Side-chain replacements in a minibinder against a DUF1330 domain-containing protein

The target was a DUF1330 domain-containing protein from an Acidimicrobiia bacterium.

Target sequence: MAVHLISSIDVDDEAGYEEFHERSEALVSNHGGRYLVIGGETSVLRGDWSPQRLTLIQFDDADSVEAMFDSDEFARLRELAAGTVQGNLVRVDDDEVPAKQRSRTPSGTRRGPSAR

Starting minibinder sequence: SYLILLDVRVRRDKKGERKVYLGIILYEDGEYKGSKFVIFQVSDDDTKSEIKIKILKRIAESLIKILSQ

Co-folded model of the target and the binder:
Amino acid sequence: MAVHLISSIDVDDEAGYEEFHERSEALVSNHGGRYLVIGGETSVLRGDWSPQRLTLIQFDDADSVEAMFDSDEFARLRELAAGTVQGNLVRVDDDEVPAKQRSRTPSGTRRGPSAR
Amino acid sequence: SYLILLDVRVRRDKKGERKVYLGIILYEDGEYKGSKFVIFQVSDDDTKSEIKIKILKRIAESLIKILSQ
């Protein structure tokens, strides 16, 4: 059952962001995730909120996401992020995705992963 | 490479209910992939951070639908 993560990222340190991005990609790949949208930039037409970058990641199941969140490498990535980027990382359950995408239920009624 | 065009507005409707008006357009390698417009209600008690999380969930759902076409 697929689980998605969406990330908004505002970059404070562009040089540090390159390392953060490389380590994030490695971590996601090591836990079986794949990037559906690797947003280099967003452009806001008009509105009240203007995130710089958005990223959408898909995992095959919730256990993979939870294992990643519990890993030592994720903890180190959070430390790197604290001096480099600001933003949110949000788990999205696919219950409302159309049937041809075949989402199953879960659970996802908790706060975002940054609460860890 | 992807480009995401966003239009995010938080306004009260005629009944006084607080709503988010969310427009999304996705391009991949310069080609239009799709767009979605979503309206949903938020609580008067939601903080700005809570509203951003709700918006992010709807952005993700919209992008997933566009990419699955």

All structures, and every gain, loss or lack of change in binding, were computed rather than measured.

Following replacement of binder Leu5 with Asn and Glu61 with Val, predicted binding to the target was enhanced. Leu5, in the binder's first strand, had rested against target Ser43 and Leu45, whereas Asn5 only grazed Ser43. In the binder's helix, Glu61 had brushed target Val92, and Val61 added faint contacts with target Glu96 and Pro98. Binder Ile4 gained a backbone hydrogen bond with target Glu41, so better strand pairing may have contributed, although neither replacement was tested alone. This candidate became the template, the design on which further candidates were built and against which they were judged.

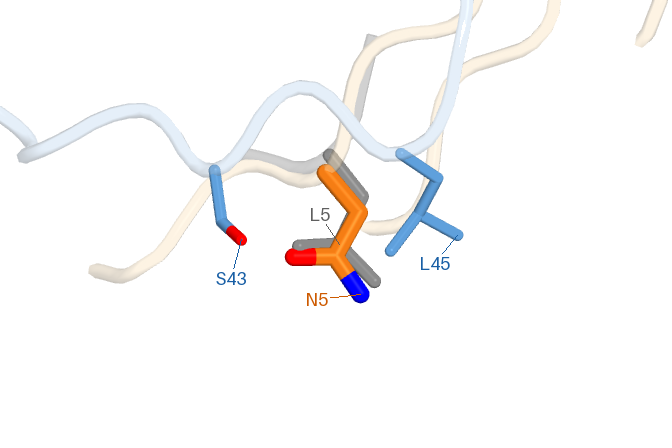
Leu5 to Asn near target Ser43 and Leu45, with the old side chain in gray, the new one in orange and target residues in blue. Only one of the repeated predictions is pictured each time, with dashes for its possible hydrogen bonds; the description keeps to bonds found in a majority of the models.

Relative to the template, Arg9 to Met gave a predicted equivalent binder. Arg9, in the first strand, had placed its positive charge near that of target Arg46. Met9 lay against Arg46 without that charge, and binder Lys57 gained contact with target Glu96. Any repulsion between the arginines therefore seemed to cost little, and the template was kept.

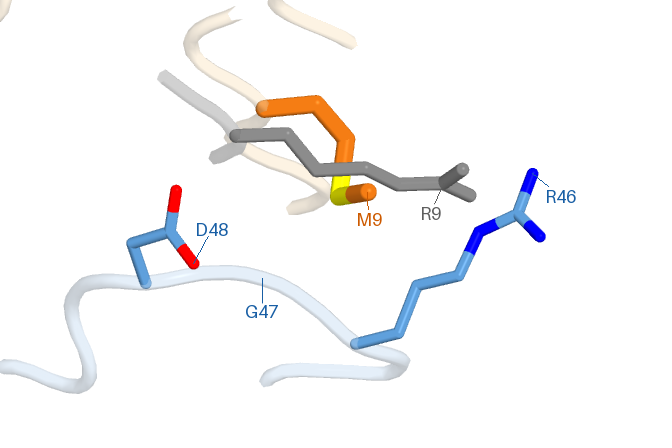
Arg9 to Met, with target Arg46, Gly47 and Asp48.

Computed affinity following Lys52 to Pro and Leu56 to Phe, both in the helix, turned out lower. Lys52 had leaned on target Trp49, while Pro52 made no lasting contact. Leu56 had sat among target Ile6, Ser8, Trp49, Asn88 and Val90, and the larger Phe56 exchanged Ile6 for target Leu54. Proline may have disturbed the helix, or the ring may have fitted poorly, but the effects could not be separated. Neither replacement was retained.

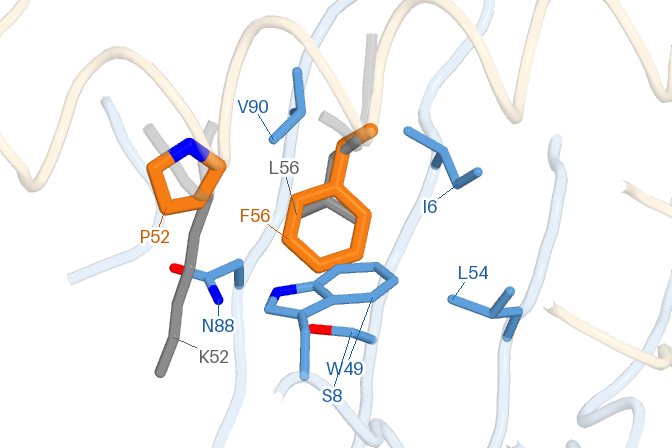
Leu56 to Phe and Lys52 to Pro, with target Ile6, Ser8, Trp49, Leu54, Asn88 and Val90.

Modeling suggested that, upon changing Lys52 to Met and Leu56 to Gln, the binder lost affinity for the target. Met52 preserved the contact with target Trp49. Gln56 formed hydrogen bonds to target Asn88 and the backbone of target Ile6, but no longer lay against Ser8. These bonds may not have repaid the cost of removing a polar amide from water, although Met52 could also have contributed. The template stood.

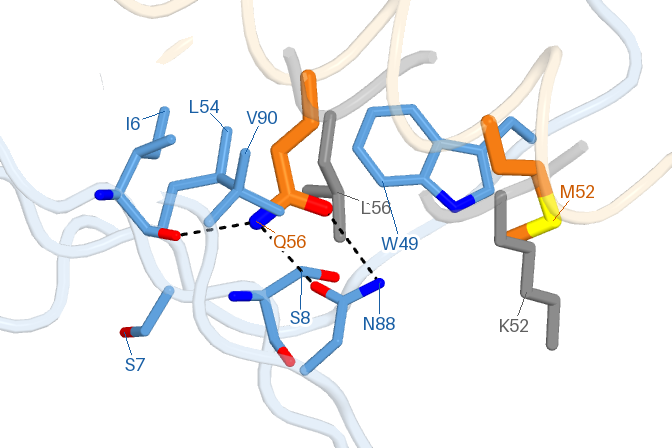
Leu56 to Gln and Lys52 to Met, with target residues including Ile6, Ser8, Trp49, Asn88 and Val90.

Judged against the template, Lys65 to Arg conferred no change in predicted binding. Lys65, late in the helix, had scarcely reached target Pro98, whereas Arg65 settled against it. Closer contact with this loop residue, with the positive charge preserved, appeared to be worth little, and the replacement was not adopted.

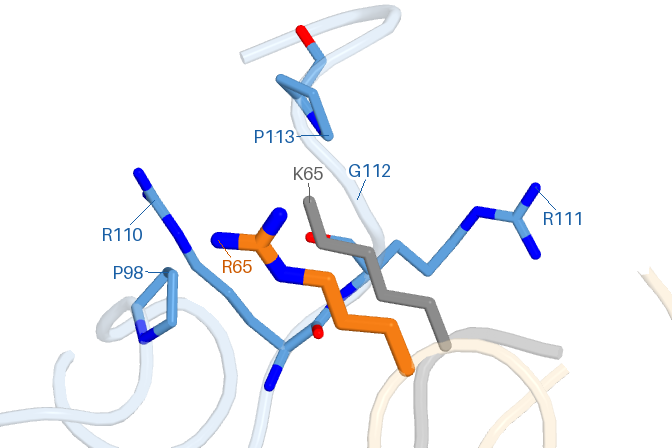
Lys65 to Arg, with target Pro98 and the segment from Arg110 to Pro113.

Arg9 to Tyr left modeled affinity for the target as it was. The ring rested against target Arg46 and removed the pairing of like charges. Binder Leu6, Asp7 and Ile53 picked up contacts with target Val44, Leu45 and Asn88, respectively, while binder Val8 and Val10 lost their backbone hydrogen bonds to target Asp48. These changes may have offset one another, and the template was unchanged.

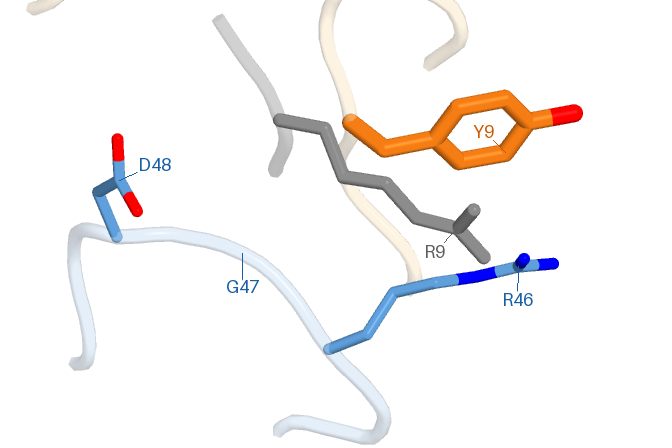
Arg9 to Tyr, with target Arg46, Gly47 and Asp48.

Following the change of Tyr2 to Ser, predicted binding was enhanced. Tyr2, at the start of the first strand, had contacted target Val37, hydrogen bonded to the backbone of target Leu36 and paired its own backbone with target Glu41. Ser2 only skimmed target Val37, Ile38, Gly40 and Glu41. The contacts did not explain the gain, although a small side chain may have let the strand end settle more easily. Ser2 was carried into the template.

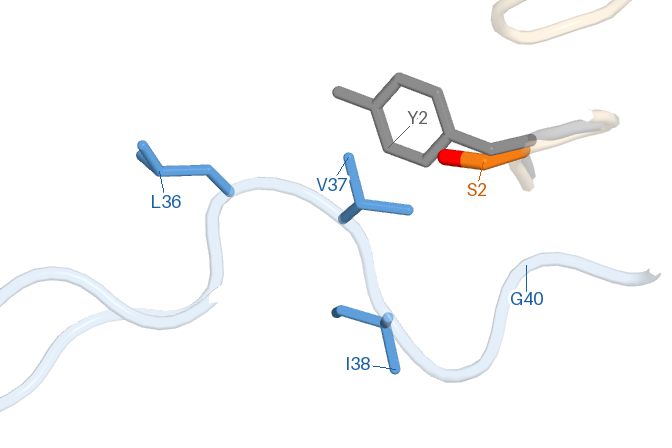
Tyr2 to Ser, with target Leu36, Val37, Ile38 and Gly40.

Relative to the new template, Asp7 to Gly with Leu56 to Ala made a poorer binder in the model. In the strand, Gly7 kept only a trace of the contact that Asp7 had made with target Arg46. In the helix, Ala56 still met target Val90 but fell short of Ile6, Ser8, Trp49 and Asn88. An underfilled hydrophobic site and a more flexible strand were both plausible causes. The candidate was discarded.

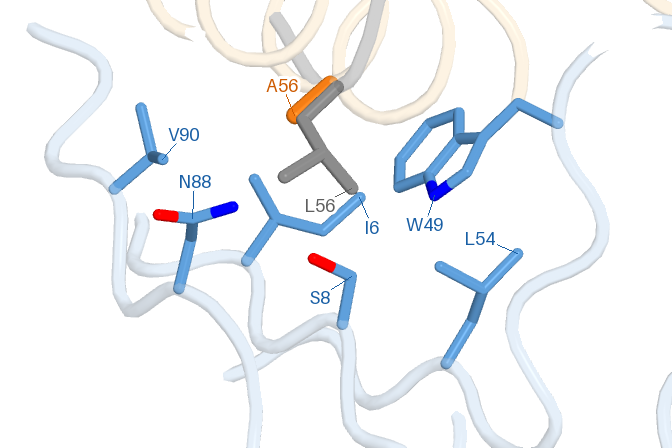
Leu56 to Ala, with target Ile6, Ser8, Trp49, Leu54, Asn88 and Val90.

Predicted affinity following Lys52 to Arg and Leu56 to Glu turned out essentially unchanged. Arg52 stayed against target Trp49 and added hydrogen bonds to the side chain and backbone of target Ser8. Glu56 gave up the leucine's contacts with target Ile6 and Trp49 but hydrogen bonded to Ser8 and Asn88. This polar network may have compensated for the lost hydrophobic packing, though it did not show that Glu56 would be tolerated alone. The template kept Lys52 and Leu56.

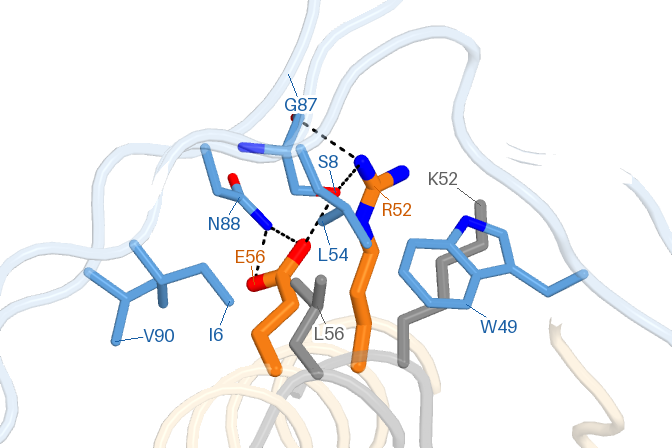
Leu56 to Glu and Lys52 to Arg, with target residues including Ile6, Ser8, Trp49, Asn88 and Val90.

Modeling suggested that the binder retained its affinity upon changing Arg9 to Glu. Reversing the charge turned the like-charge encounter with target Arg46 into a salt bridge, but binder Val8 and Val10 lost their backbone hydrogen bonds to target Asp48. The salt bridge may have been offset by that loss, or may have been weak, as such pairs often are near water. Glu9 was not carried forward.

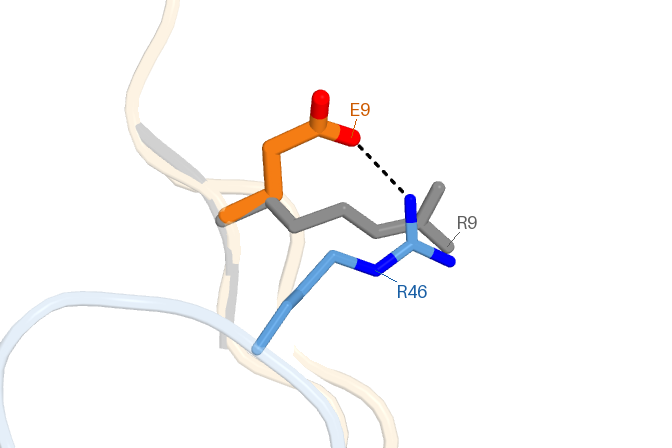
Arg9 to Glu beside target Arg46, with the old binder superimposed on the new pose.

Judged against the template, Ser1 to Asn with Ser2 to Tyr conferred diminished binding in the model. Neither residue at the binder's N terminus held a stable contact. The restored Tyr2 again met target Val37 and hydrogen bonded to the backbone of target Leu36. Given the earlier single replacement at position 2, tyrosine was the likelier cause despite its closer contacts. Both serines were kept.

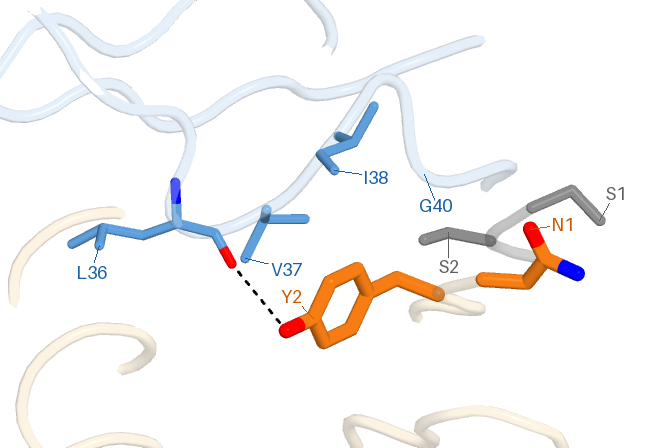
Ser2 to Tyr and Ser1 to Asn, with target Leu36, Val37, Ile38 and Gly40.

Val10 to Ile with Ala60 to Gly left computed affinity about where it was. Ile10 kept the strand's backbone hydrogen bond to target Asp48 and also rested against that residue. In the helix, Gly60 lost most of the alanine's contact with target Ile6. Binder Ile64 gained contacts with the target's Leu56 and Val92, while binder Ile53 and Ile59 parted from target Val90 and Ile6, respectively. Packing appeared to have been redistributed without net benefit, and the template stood.

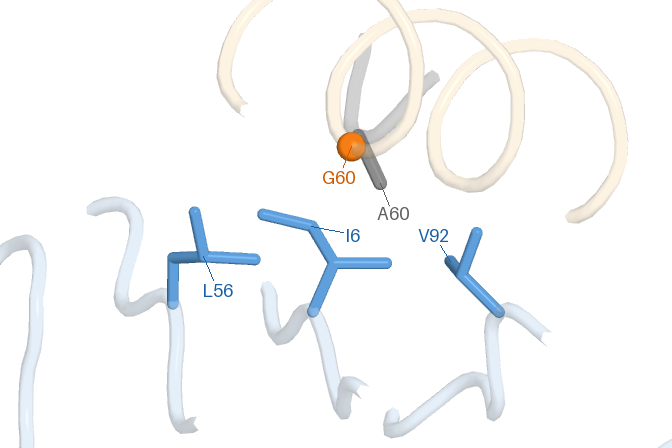
Ala60 to Gly, with target Ile6, Leu56 and Val92.

Following the change of Leu67 to Tyr, predicted binding was reduced. Leu67, near the end of the helix, had lain against target Leu36. Tyr67 kept that contact, reached target Val37 and hydrogen bonded to the Leu36 backbone. The added contacts did not account for the loss, but they resembled those of Tyr2, suggesting that this patch accommodated a bulky polar ring poorly. The replacement was dropped.

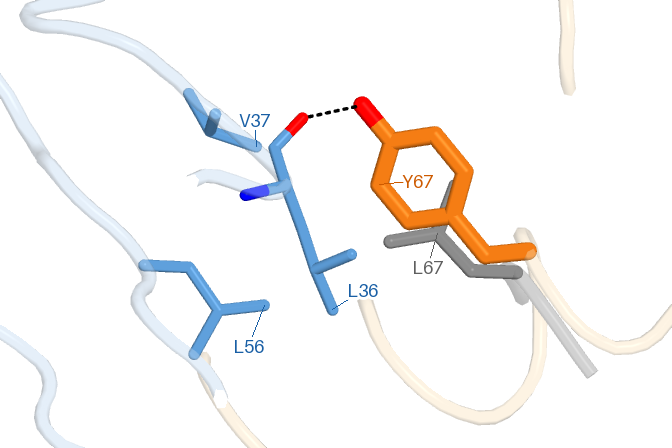
Leu67 to Tyr, with target Leu36, Val37 and Leu56.

Relative to the template, Leu67 to Ile produced an equivalent binder in the model. Ile67 contacted target Leu36 as leucine had. An aliphatic side chain of this size thus seemed sufficient, wherever it branched. The template retained Leu67.

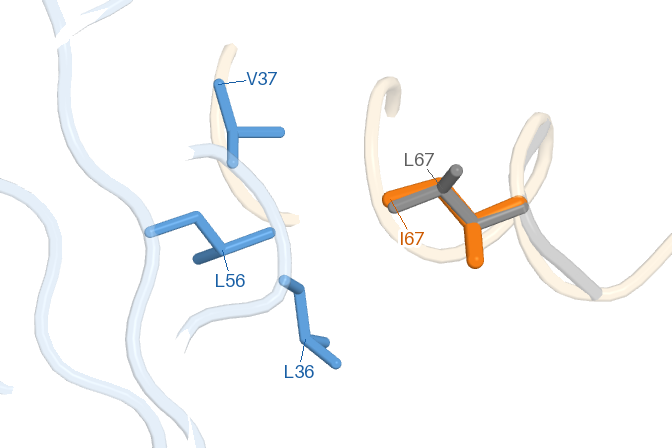
Leu67 to Ile near target Leu36, Val37 and Leu56, with the old binder overlaid on the new pose.

Computed affinity following the change of binder Leu56 to Ile turned out lower. Ile56 still touched target Ile6, Trp49, Asn88 and Val90, but not Ser8. Although binder Ile59 gained contact with Trp49, binder Ile53 lost Val90, and the backbone hydrogen bonds from binder Val8 and Val10 to target Asp48 disappeared. Isoleucine matches leucine in size but branches closer to the backbone, so this single replacement suggested that shape mattered here. Leu56 was kept.

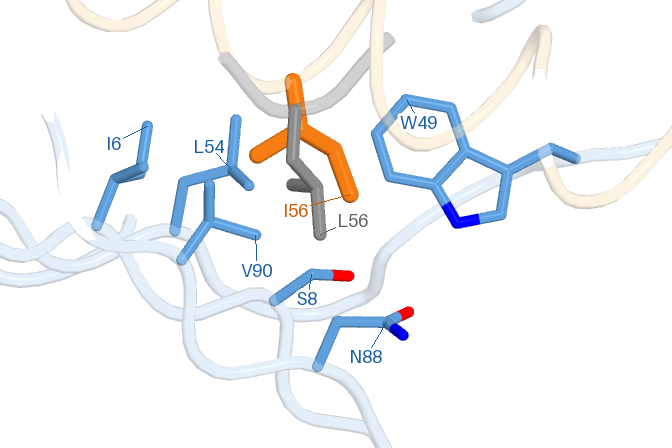
Leu56 to Ile, with target Ile6, Ser8, Trp49, Leu54, Asn88 and Val90.

Modeling suggested that, with Leu3 to Met and Arg9 to Lys in the first strand, the binder retained its affinity. Met3 met target Glu41 more loosely than leucine had. Lys9 left target Arg46 and only brushed Gly47 and Asp48, and binder Leu6 lost contact with target Thr42. These side-chain contacts appeared dispensable, and neither replacement was adopted.

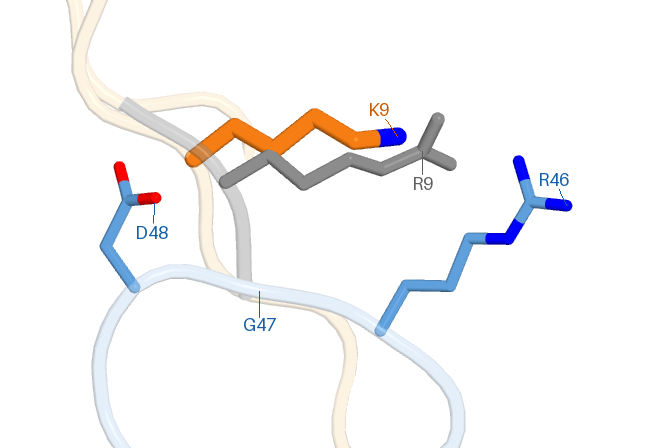
Arg9 to Lys, with target Arg46, Gly47 and Asp48.

Judged against the template, Val8 to Asn with Lys36 to Ala conferred improved predicted binding. The backbone of Val8 had paired with target Arg46 and Asp48. Asn8 kept the Arg46 pairing and exchanged the other for a hydrogen bond to the backbone of target Trp49. Binder Leu6 gained contact with target Val44, while binder Val10 lost its bond to Asp48. Position 36, in the binder's third strand, had no persistent target contact before or after. An amide suited to the target's loop backbone was thus the more direct explanation, but an indirect effect of Ala36 could not be excluded. Both replacements were retained.

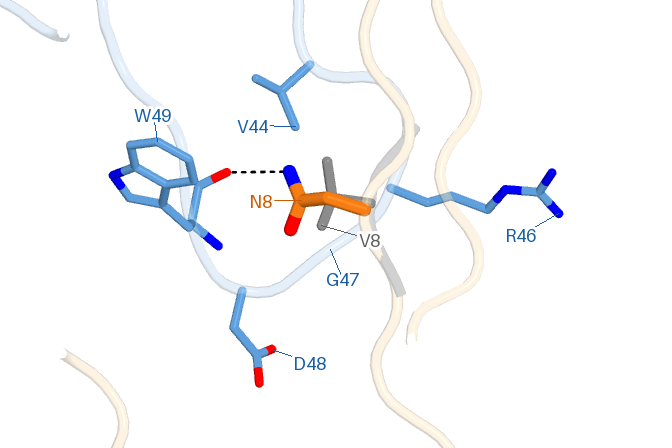
Val8 to Asn near target Val44, Arg46, Gly47, Asp48 and Trp49, with the old binder superimposed on the new pose.

This candidate was the best overall, combining Tyr2 to Ser, Leu5 to Asn, Val8 to Asn, Lys36 to Ala and Glu61 to Val. It was predicted to bind far better than the starting design, and its interface was modeled with confidence.

Final minibinder sequence: SSLINLDNRVRRDKKGERKVYLGIILYEDGEYKGSAFVIFQVSDDDTKSEIKIKILKRIAVSLIKILSQ

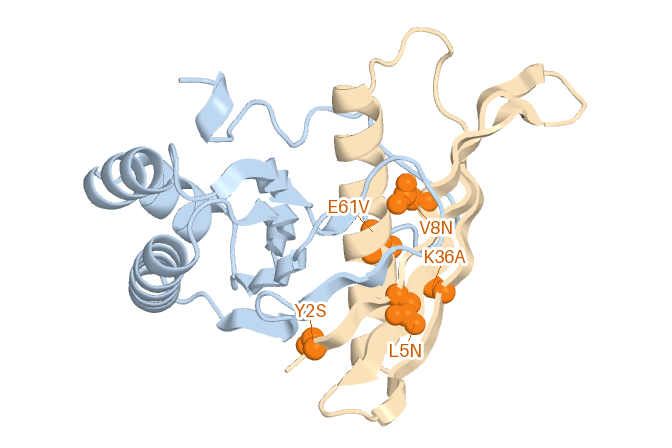
The whole final complex, with the target in pale blue, the binder in pale orange and side chains that differ from the start as orange spheres.

Overall, the predictions favored a binder that engaged this target through a strand and a helix. The strand paired through the backbone of binder positions 2, 4, 6 and 8 with target Glu41, Ser43, Leu45 and Arg46, while hydrophobic Ile4 and Leu6 of the binder added packing. Small, polar Ser was preferred to Tyr at position 2. Asn5 and Asn8 were favored as well, though only tested alongside Val61 and Ala36, respectively. Position 9 accepted positive, negative and neutral side chains without a clear gain.

On the helix, the predictions favored Leu at binder position 56, seated among target Ile6, Ser8, Trp49, Asn88 and Val90. It was supported by a long side chain at position 52 against Trp49 and by the binder's aliphatic Ile53, Ile55, Ile59 and Ile64. Only Glu56 together with Arg52 matched that arrangement, while either Leu or Ile served at position 67. The models argued against Ile at position 56 and, less directly because other replacements accompanied them, against Phe, Gln and Ala there. They also disfavored tyrosine directed at target Leu36 and Val37 from binder position 2 or 67, despite the hydrogen bond it offered.